Designing a minibinder against a Planctomycetota addiction module antitoxin

The target is an addiction module antitoxin from Planctomycetota: MVSYKVVIKRSVEKELEAIERHLLPAIWGKIKTLVSEPRPKGSIKLKDTKTSYRLRVRTYRIIYTIDDKDKVVVVVGVKHRREAY

The starting binder is: MKSLKEIIDEYYDVLVALFDILKDDDEKKHNARIGLITIKAAVDQIYEETGVPKKEAYKVQSKVYRKVAREVASKKAEELAKKILKEIDKLAKQ

The predicted pose of the binder on its target:
Amino acid sequence: MVSYKVVIKRSVEKELEAIERHLLPAIWGKIKTLVSEPRPKGSIKLKDTKTSYRLRVRTYRIIYTIDDKDKVVVVVGVKHRREAY
Amino acid sequence: MKSLKEIIDEYYDVLVALFDILKDDDEKKHNARIGLITIKAAVDQIYEETGVPKKEAYKVQSKVYRKVAREVASKKAEELAKKILKEIDKLAKQ
């Protein structure tokens, strides 16, 4: 079993503060799954990037990158779906 | 509407995930801020859904945080917990 280190990018602090409180458990639950499975079912590789992925959680998207060589996932955004337009 | 126990149990799981993720990160200030954001969110939800005053909710979350830190059994998790518990104590006095 392979375990990835998950790092939360500094810019995500303000995004987490803006999220509805009752949604945070679901968001952290999805982030935790990336430790053991960086490409879970429902994860989508972003077309214009080499290593970026998107994972849906309710009305939010977790945007993250995977480095398979170093076994690191970096969460780079937690964006409301409207911000993707 | 969730009960106090349900919210505490959900945030127990969140705190376990948070300690597991953040224990190995060298960004101590950043990690402490994320932990505090999570604790404030739990306190806000407890107040909004159960009516328990925020001061008491901070005391509850302090106990949960201490318990999670012991169960994770990591030096870095304990160091993170100490920093966050100091901030929780300040907020409980406001």
């Amino acid at each position: 079993m392979v375990s990835y280190k998950v790092v939360i990018k500094r810019s995500v602090e303000k995004e987490l503060e803006a999220i509805e409180r009752h949604l945070l458990p679901a968001i952290w639950g999805k982030i935790k799954t990336l430790v053991s499975e960086p490409r879970p079912k429902g994860s989508i590789k972003l077309k214009d990037t080499k290593t970026s992925y998107r994972l849906r959680v309710r009305t939010y998207r977790i945007i993250y990158t995977i480095d398979d060589k170093d076994k690191v996932v970096v969460v780079v955004g937690v964006k409301h779906r409207r911000e993707a337009y | 509407m969730k009960s106090l126990k349900e919210i505490i149990d959900e945030y127990y799981d969140v705190l376990v995930a948070l300690f597991d993720i953040l224990k190995d990160d060298d960004e101590k200030k950043h990690n402490a801020r994320i932990g505090l954001i999570t604790i404030k969110a739990a306190v806000d939800q407890i107040y909004e859904e159960t009516g328990v005053p925020k001061k008491e909710a901070y005391k509850v979350q302090s106990k949960v945080y201490r318990k999670v830190a012991r169960e994770v059994a990591s030096k870095k998790a304990e160091e993170l917990a100490k920093k966050i518990l100091k901030e929780i104590d300040k907020l409980a006095k406001q």

All structures and outcomes here are computed predictions, and none comes from a binding experiment.

1. The binder takes three substitutions: Ile21 to Glu, His30 to Lys and Ala41 to Asp. On the target, Ile21 touches Val6 and Trp28, His30 hydrogen-bonds to Glu13 and the Ile8 backbone, and Ala41 meets Arg21. Which is predicted to bind more tightly, the variant or its parent sequence? The parent, by far. The variant has no reliable modelled placement. Burying a charge at position 21 is a plausible cause, though any of the three could contribute.

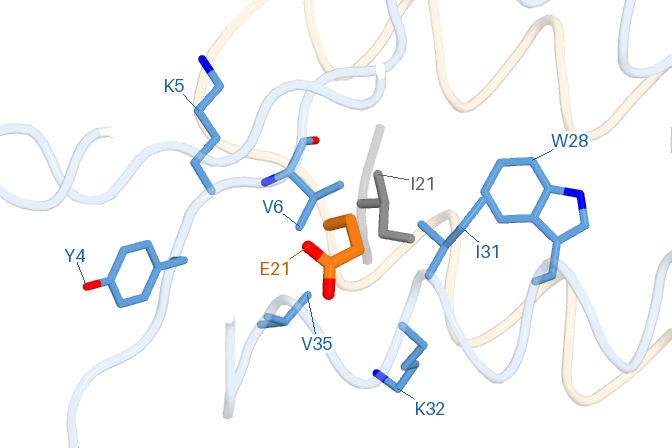
Ile21 to Glu, overlaid on the parent's pose, with the old side chain gray, the new one orange, and target residues including Val6, Trp28 and Ile31 blue. Throughout, dashed lines are the polar contacts of just the one model drawn; the discussion ignores those that don't recur across predictions.

2. This step changes binder Asp24 to Thr and Ile37 to Leu. Asp24 makes a backbone hydrogen bond to the target's Lys5, while Ile37 rests against its Glu13, Leu16 and Glu17. Should we expect binding to stay intact or change? Change, much for the worse. No dependable complex emerges, perhaps because the loop's shape relies on Asp, or because Leu branches differently from Ile.

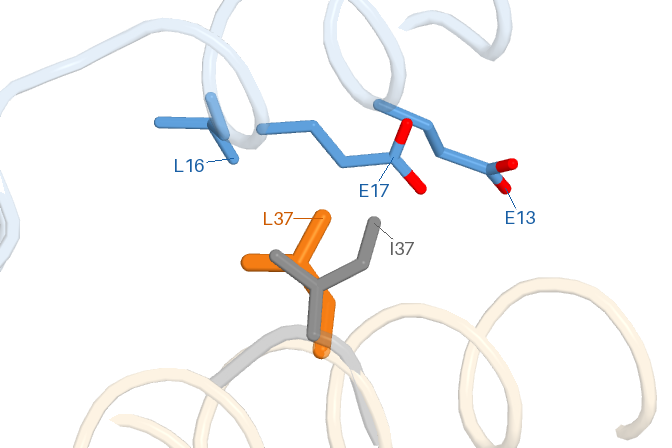
Ile37 to Leu beside target Glu13, Leu16 and Glu17.

3. In the binder's first helix, Val14 goes to Thr and Leu18 to Met. Val14 touches target Pro25 and Trp28, and Leu18 has no steady partner. Would the variant outcompete the parent sequence? Yes, it is predicted to, and it becomes the new parent. Thr14 keeps both contacts, and Met18 reaches target Trp28. Flexible, sulfur-bearing Met often sits well on aromatic rings, which may explain the gain, although Thr14 could share the credit.

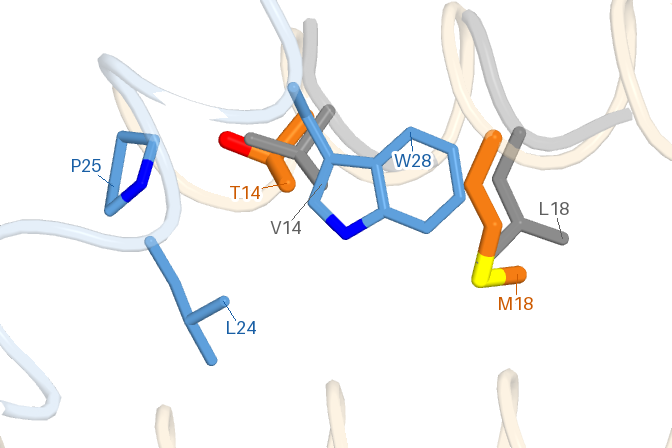
Val14 to Thr and Leu18 to Met near target Pro25 and Trp28.

4. Binder Arg33 lies against target Glu13 and forms a salt bridge with Glu17, while binder Thr38 hydrogen-bonds to target Trp28. Does changing Arg33 to His and Thr38 to Tyr reduce predicted affinity? Yes, sharply. The variant cannot be placed with confidence. Shorter, mostly neutral His probably serves the glutamates poorly, and Tyr may crowd the tryptophan.

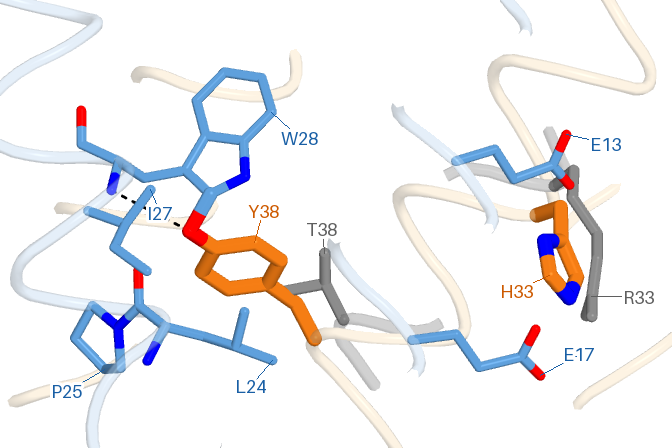
Arg33 to His and Thr38 to Tyr with target Glu13, Glu17 and Trp28.

5. Binder Met18 contacts target Trp28, and binder Asp44 contacts target Arg21. Do Met18 to Ile and Asp44 to Ser compromise recognition? Yes, predicted recognition suffers badly. Both new residues keep the same partners, so contacts alone do not explain it. Ile may fit the ring less well, or the arginine may miss a nearby negative charge.

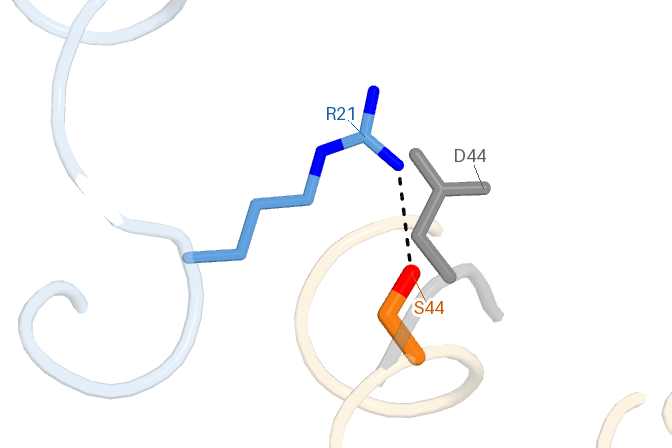
Asp44 to Ser next to target Arg21.

6. This step combines binder Ile21 to Val, Asp25 to Val and His30 to Ser. On the target, Ile21 nestles among Val6, Ile8, Trp28, Ile31 and Lys32, Asp25 grazes Lys5 and Val7, and His30 engages Ile8, Arg10 and Glu13. Which sequence is modelled as the tighter binder? The parent sequence. Val21 keeps its neighbours and Val25 settles on target Val7, but Ser30 retains only the hydrogen bond to target Glu13. Binder Ile37 also loses contacts, while Leu22 and Ile34 gain some. The missing histidine ring is a likely contributor.

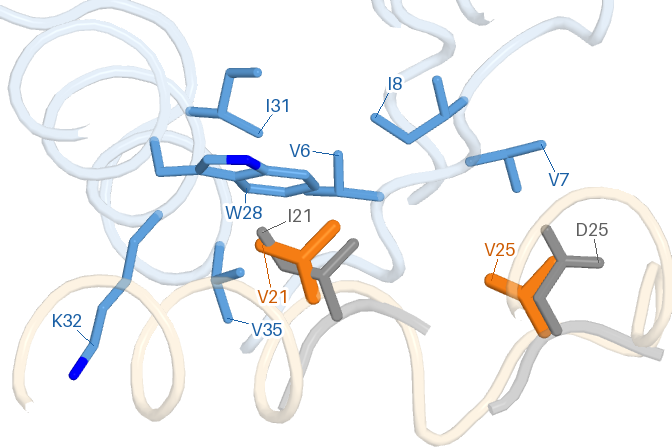
Ile21 to Val and Asp25 to Val among target Val6, Val7, Ile8 and Trp28.

7. Binder Arg33 faces the target's Glu13 and Glu17, and binder Gln45 leans on its Arg21 and His22. Should we expect Arg33 to Ile and Gln45 to Phe to leave binding intact? No, predicted binding becomes far worse, with no trustworthy bound arrangement. Both replacements of Arg33 so far accompany large losses, suggesting that its charge matters, though neither is tested alone.

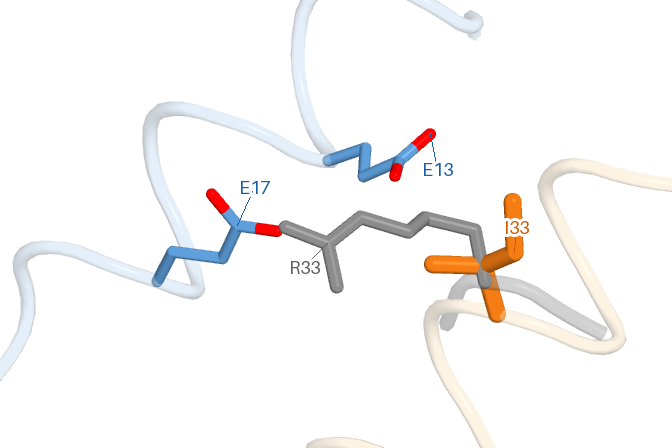
Arg33 to Ile opposite target Glu13 and Glu17.

8. Here the binder substitutions are Glu27 to Gln, Asp44 to Ser and Glu49 to Gly. Glu27 forms a salt bridge with target Arg10, Asp44 touches target Arg21, and Glu49 has no lasting contact. Would this variant outcompete the parent sequence? No, it is predicted to lose heavily. Gln27 gives up the bridge and only brushes target Val7 and Ile8, while Ser44 stays on target Arg21. Removing acids near arginines probably costs attraction, and Gly may loosen the second helix.

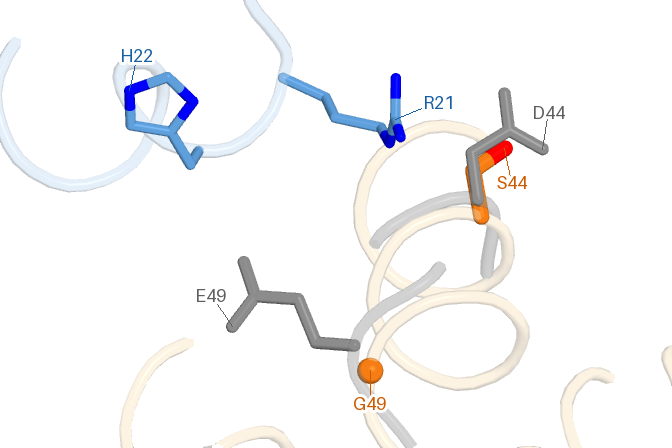
Asp44 to Ser and Glu49 to Gly with target Arg21 and His22.

9. Binder Thr14 sits against target Pro25 and Trp28, and binder Asp24 has its backbone hydrogen bond to target Lys5. Do Thr14 to Phe and Asp24 to Leu reduce computed affinity? Yes, greatly. The binder finds no convincing position. Phe may be too large for a site that accepts Val and Thr, or the loop may again miss its Asp.

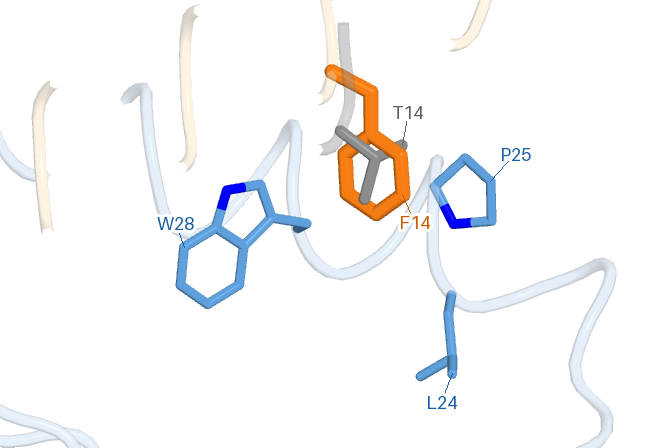
Thr14 to Phe beside target Leu24, Pro25 and Trp28.

10. Binder Glu10 and Tyr11 both touch target Pro25, and Tyr11 also hydrogen-bonds to the backbone of target Arg21. Do Glu10 to Leu and Tyr11 to Phe compromise recognition? Yes, modelled recognition weakens. Both residues still reach the proline, but the hydrogen bond is gone. Phe lacks the hydroxyl of Tyr, a likely reason, though Leu10 may also matter.

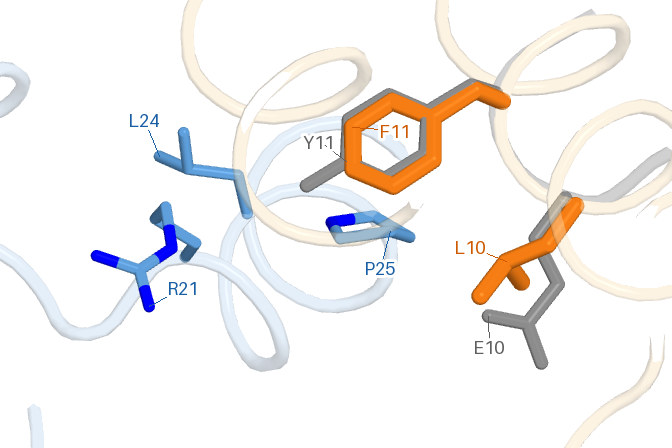
Tyr11 to Phe and Glu10 to Leu near target Arg21 and Pro25.

11. This step changes binder Met18 to Leu and Glu49 to Phe. Met18 lies on target Trp28, whereas Glu49 has no regular partner. Which is expected to bind more tightly, variant or parent? The parent sequence, by a wide margin. Leu18 still touches the tryptophan and Phe49 gains no steady contact, so the contacts leave this unexplained. A preference for Met would fit steps 3 and 5, but Phe49 could be harmful too.

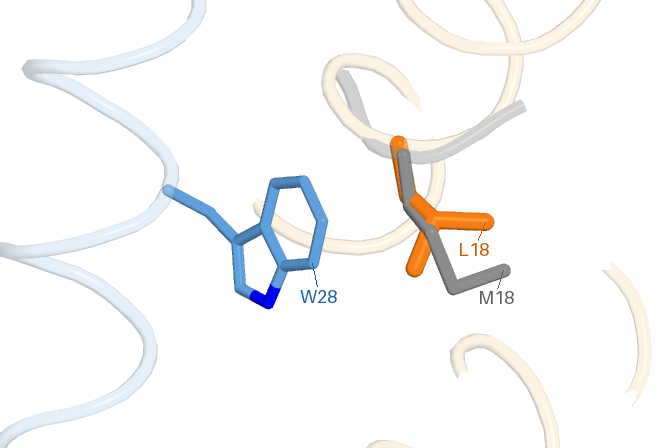
Met18 to Leu against target Trp28.

12. Now the binder takes Ala17 to Met, Ile34 to Phe and Glu49 to Ser. On the target, Ala17 touches Lys32, Ile34 touches Ile8, Leu16 and Trp28, and Glu49 holds nothing. Should we expect binding to change? It is predicted to stay about the same, so the parent sequence is kept. Met17 adds target Gly29 and Phe34 adds target Val12 and Glu13, while binder Glu48 loses its salt bridge to target Arg21. The gains and the loss may cancel.

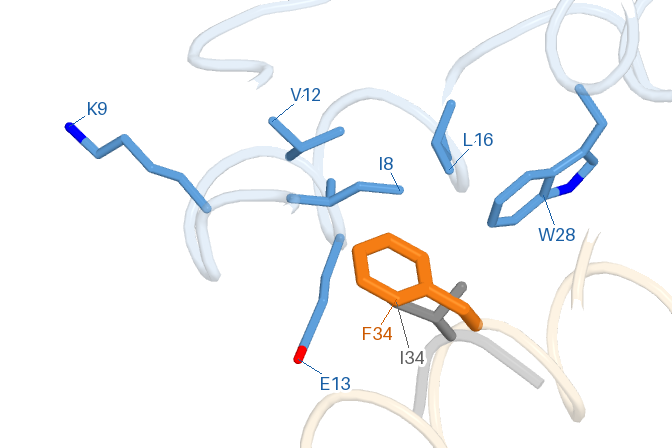
Ile34 to Phe among target Ile8, Val12, Glu13, Leu16 and Trp28.

13. Binder Asp25 skims target Lys5 and Val7, and binder Ala41 only just reaches target Arg21 and Leu24. Would a variant with Asp25 to Ile and Ala41 to Gln outcompete the parent sequence? No, it is predicted to lose. Ile25 has no steady contact, while Gln41 touches target Leu24 and hydrogen-bonds to the target's Ile19 backbone. Binder Glu48 gains a hydrogen bond to target His22, but binder Tyr11 and Asp44 both let go of target Arg21. The larger Gln may displace more useful contacts than it adds.

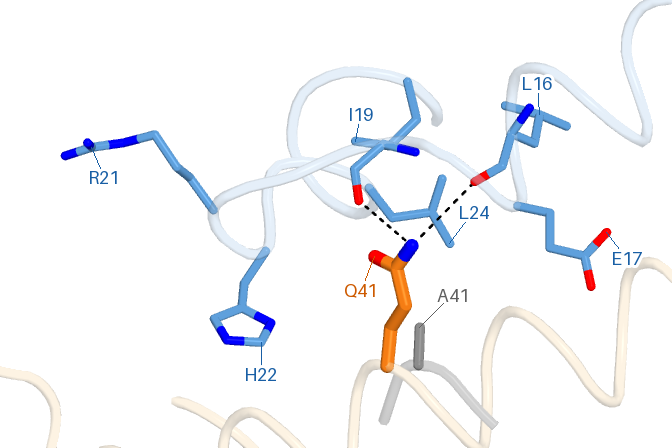
Ala41 to Gln near target Ile19, Arg21 and Leu24.

14. This step brings binder Ala17 to Asn, Glu27 to Asp and Gln45 to Leu. On the target, Ala17 meets Lys32, Glu27 pairs with Arg10, and Gln45 touches Arg21 and His22. Do the substitutions reduce predicted affinity? No, they raise it, and all three enter the parent sequence. Asn17 stays on the lysine, Asp27 keeps the salt bridge, and Leu45 touches only target Arg21. With no new partners, the cause is unclear, though a shorter acid might hold its bridge at less cost in flexibility.

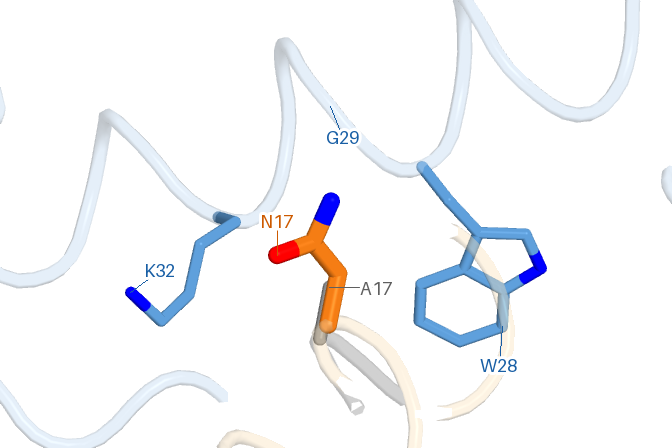
Ala17 to Asn beside target Trp28, Gly29 and Lys32.

15. The binder next takes Glu10 to Met, Asn17 to Gln and Ile21 to Val. On the target, Glu10 touches Pro25, Asn17 touches Lys32, and Ile21 lies among Val6, Trp28, Ile31 and Lys32. Is recognition compromised? No, it is predicted to be essentially unaffected, and the parent sequence stays. Each new residue keeps the same partners. This tolerance suggests that the losses in steps 6 and 10 owe more to the other substitutions than to Val21 or the removal of Glu10.

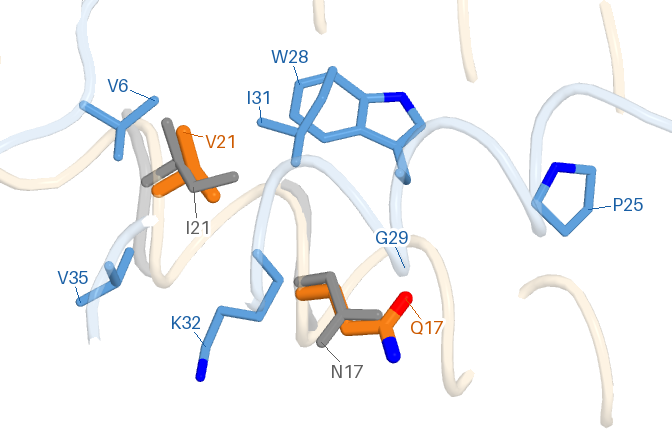
Ile21 to Val and Asn17 to Gln with target Val6, Trp28, Ile31 and Lys32.

16. Neither Leu36, in the binder's second helix, nor Lys75, in its third, steadily touches the target. After Leu36 to Met and Lys75 to Arg, which is predicted to bind more tightly, variant or parent? The variant, and both substitutions are kept. Neither new residue makes a steady contact, but binder Asn17 now reaches target Trp28 and binder Ile21 reaches target Ile8, while binder Thr38 loses its hydrogen bond to the tryptophan. A small shift of the helices is possible, but the contacts offer no direct explanation.

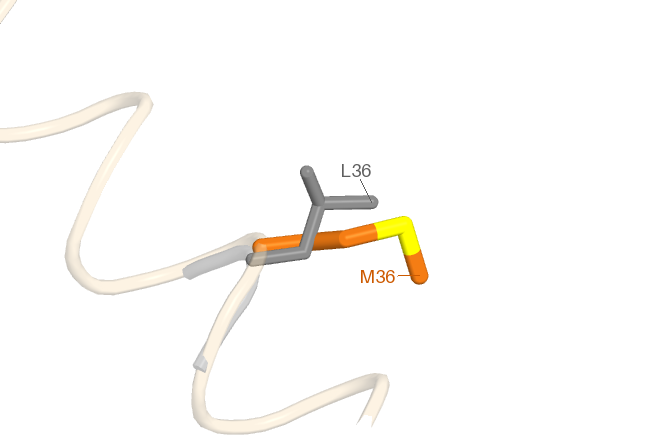
Leu36 to Met, with no target residue near enough to draw.

The best design, from step 16, is predicted to bind far better than the starting one: MKSLKEIIDEYYDTLVNMFDILKDDDDKKHNARIGMITIKAAVDLIYEETGVPKKEAYKVQSKVYRKVAREVASRKAEELAKKILKEIDKLAKQ

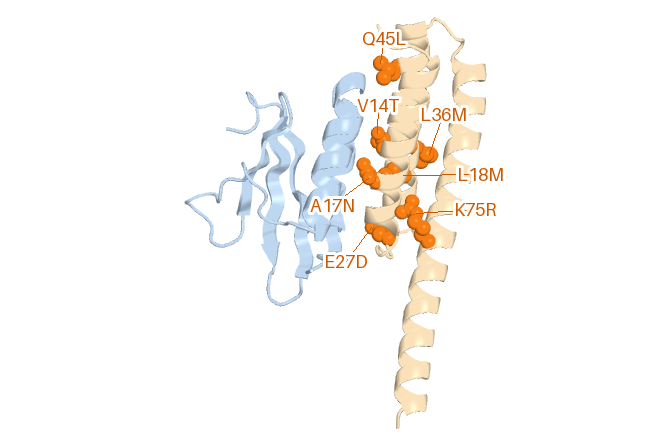
The final complex, with the target pale blue, the binder pale orange, and side chains that differ from the start as orange spheres.

The predictions favor a binder that covers the target's hydrophobic patch around Trp28 and matches the charges at its rim. Because every step combines substitutions, each preference is an inference. For the patch and its surroundings, they favor a small residue such as Thr at binder position 14, Met at 18, Ile or Val at 21, Ile or Phe at 34, and Ile at 37.

At the rim, they favor binder Tyr11 and His30 for hydrogen bonds to the target's backbone, and Arg33 opposite the target's Glu13 and Glu17. Binder acids suit the target's basic residues: Asp20 faces Lys32, Asp27 faces Arg10, and Asp44 and Glu48 face Arg21. Binder Asn17, Leu45, Met36 and Arg75 accompany predicted gains for less clear reasons.

Within the binder, the predictions argue against a charge at 21, a bulky ring at 14 or 38, enlarging Ala41, replacing the loop's Asp24 or Asp25, and removing the rim's charged or hydrogen-bonding groups.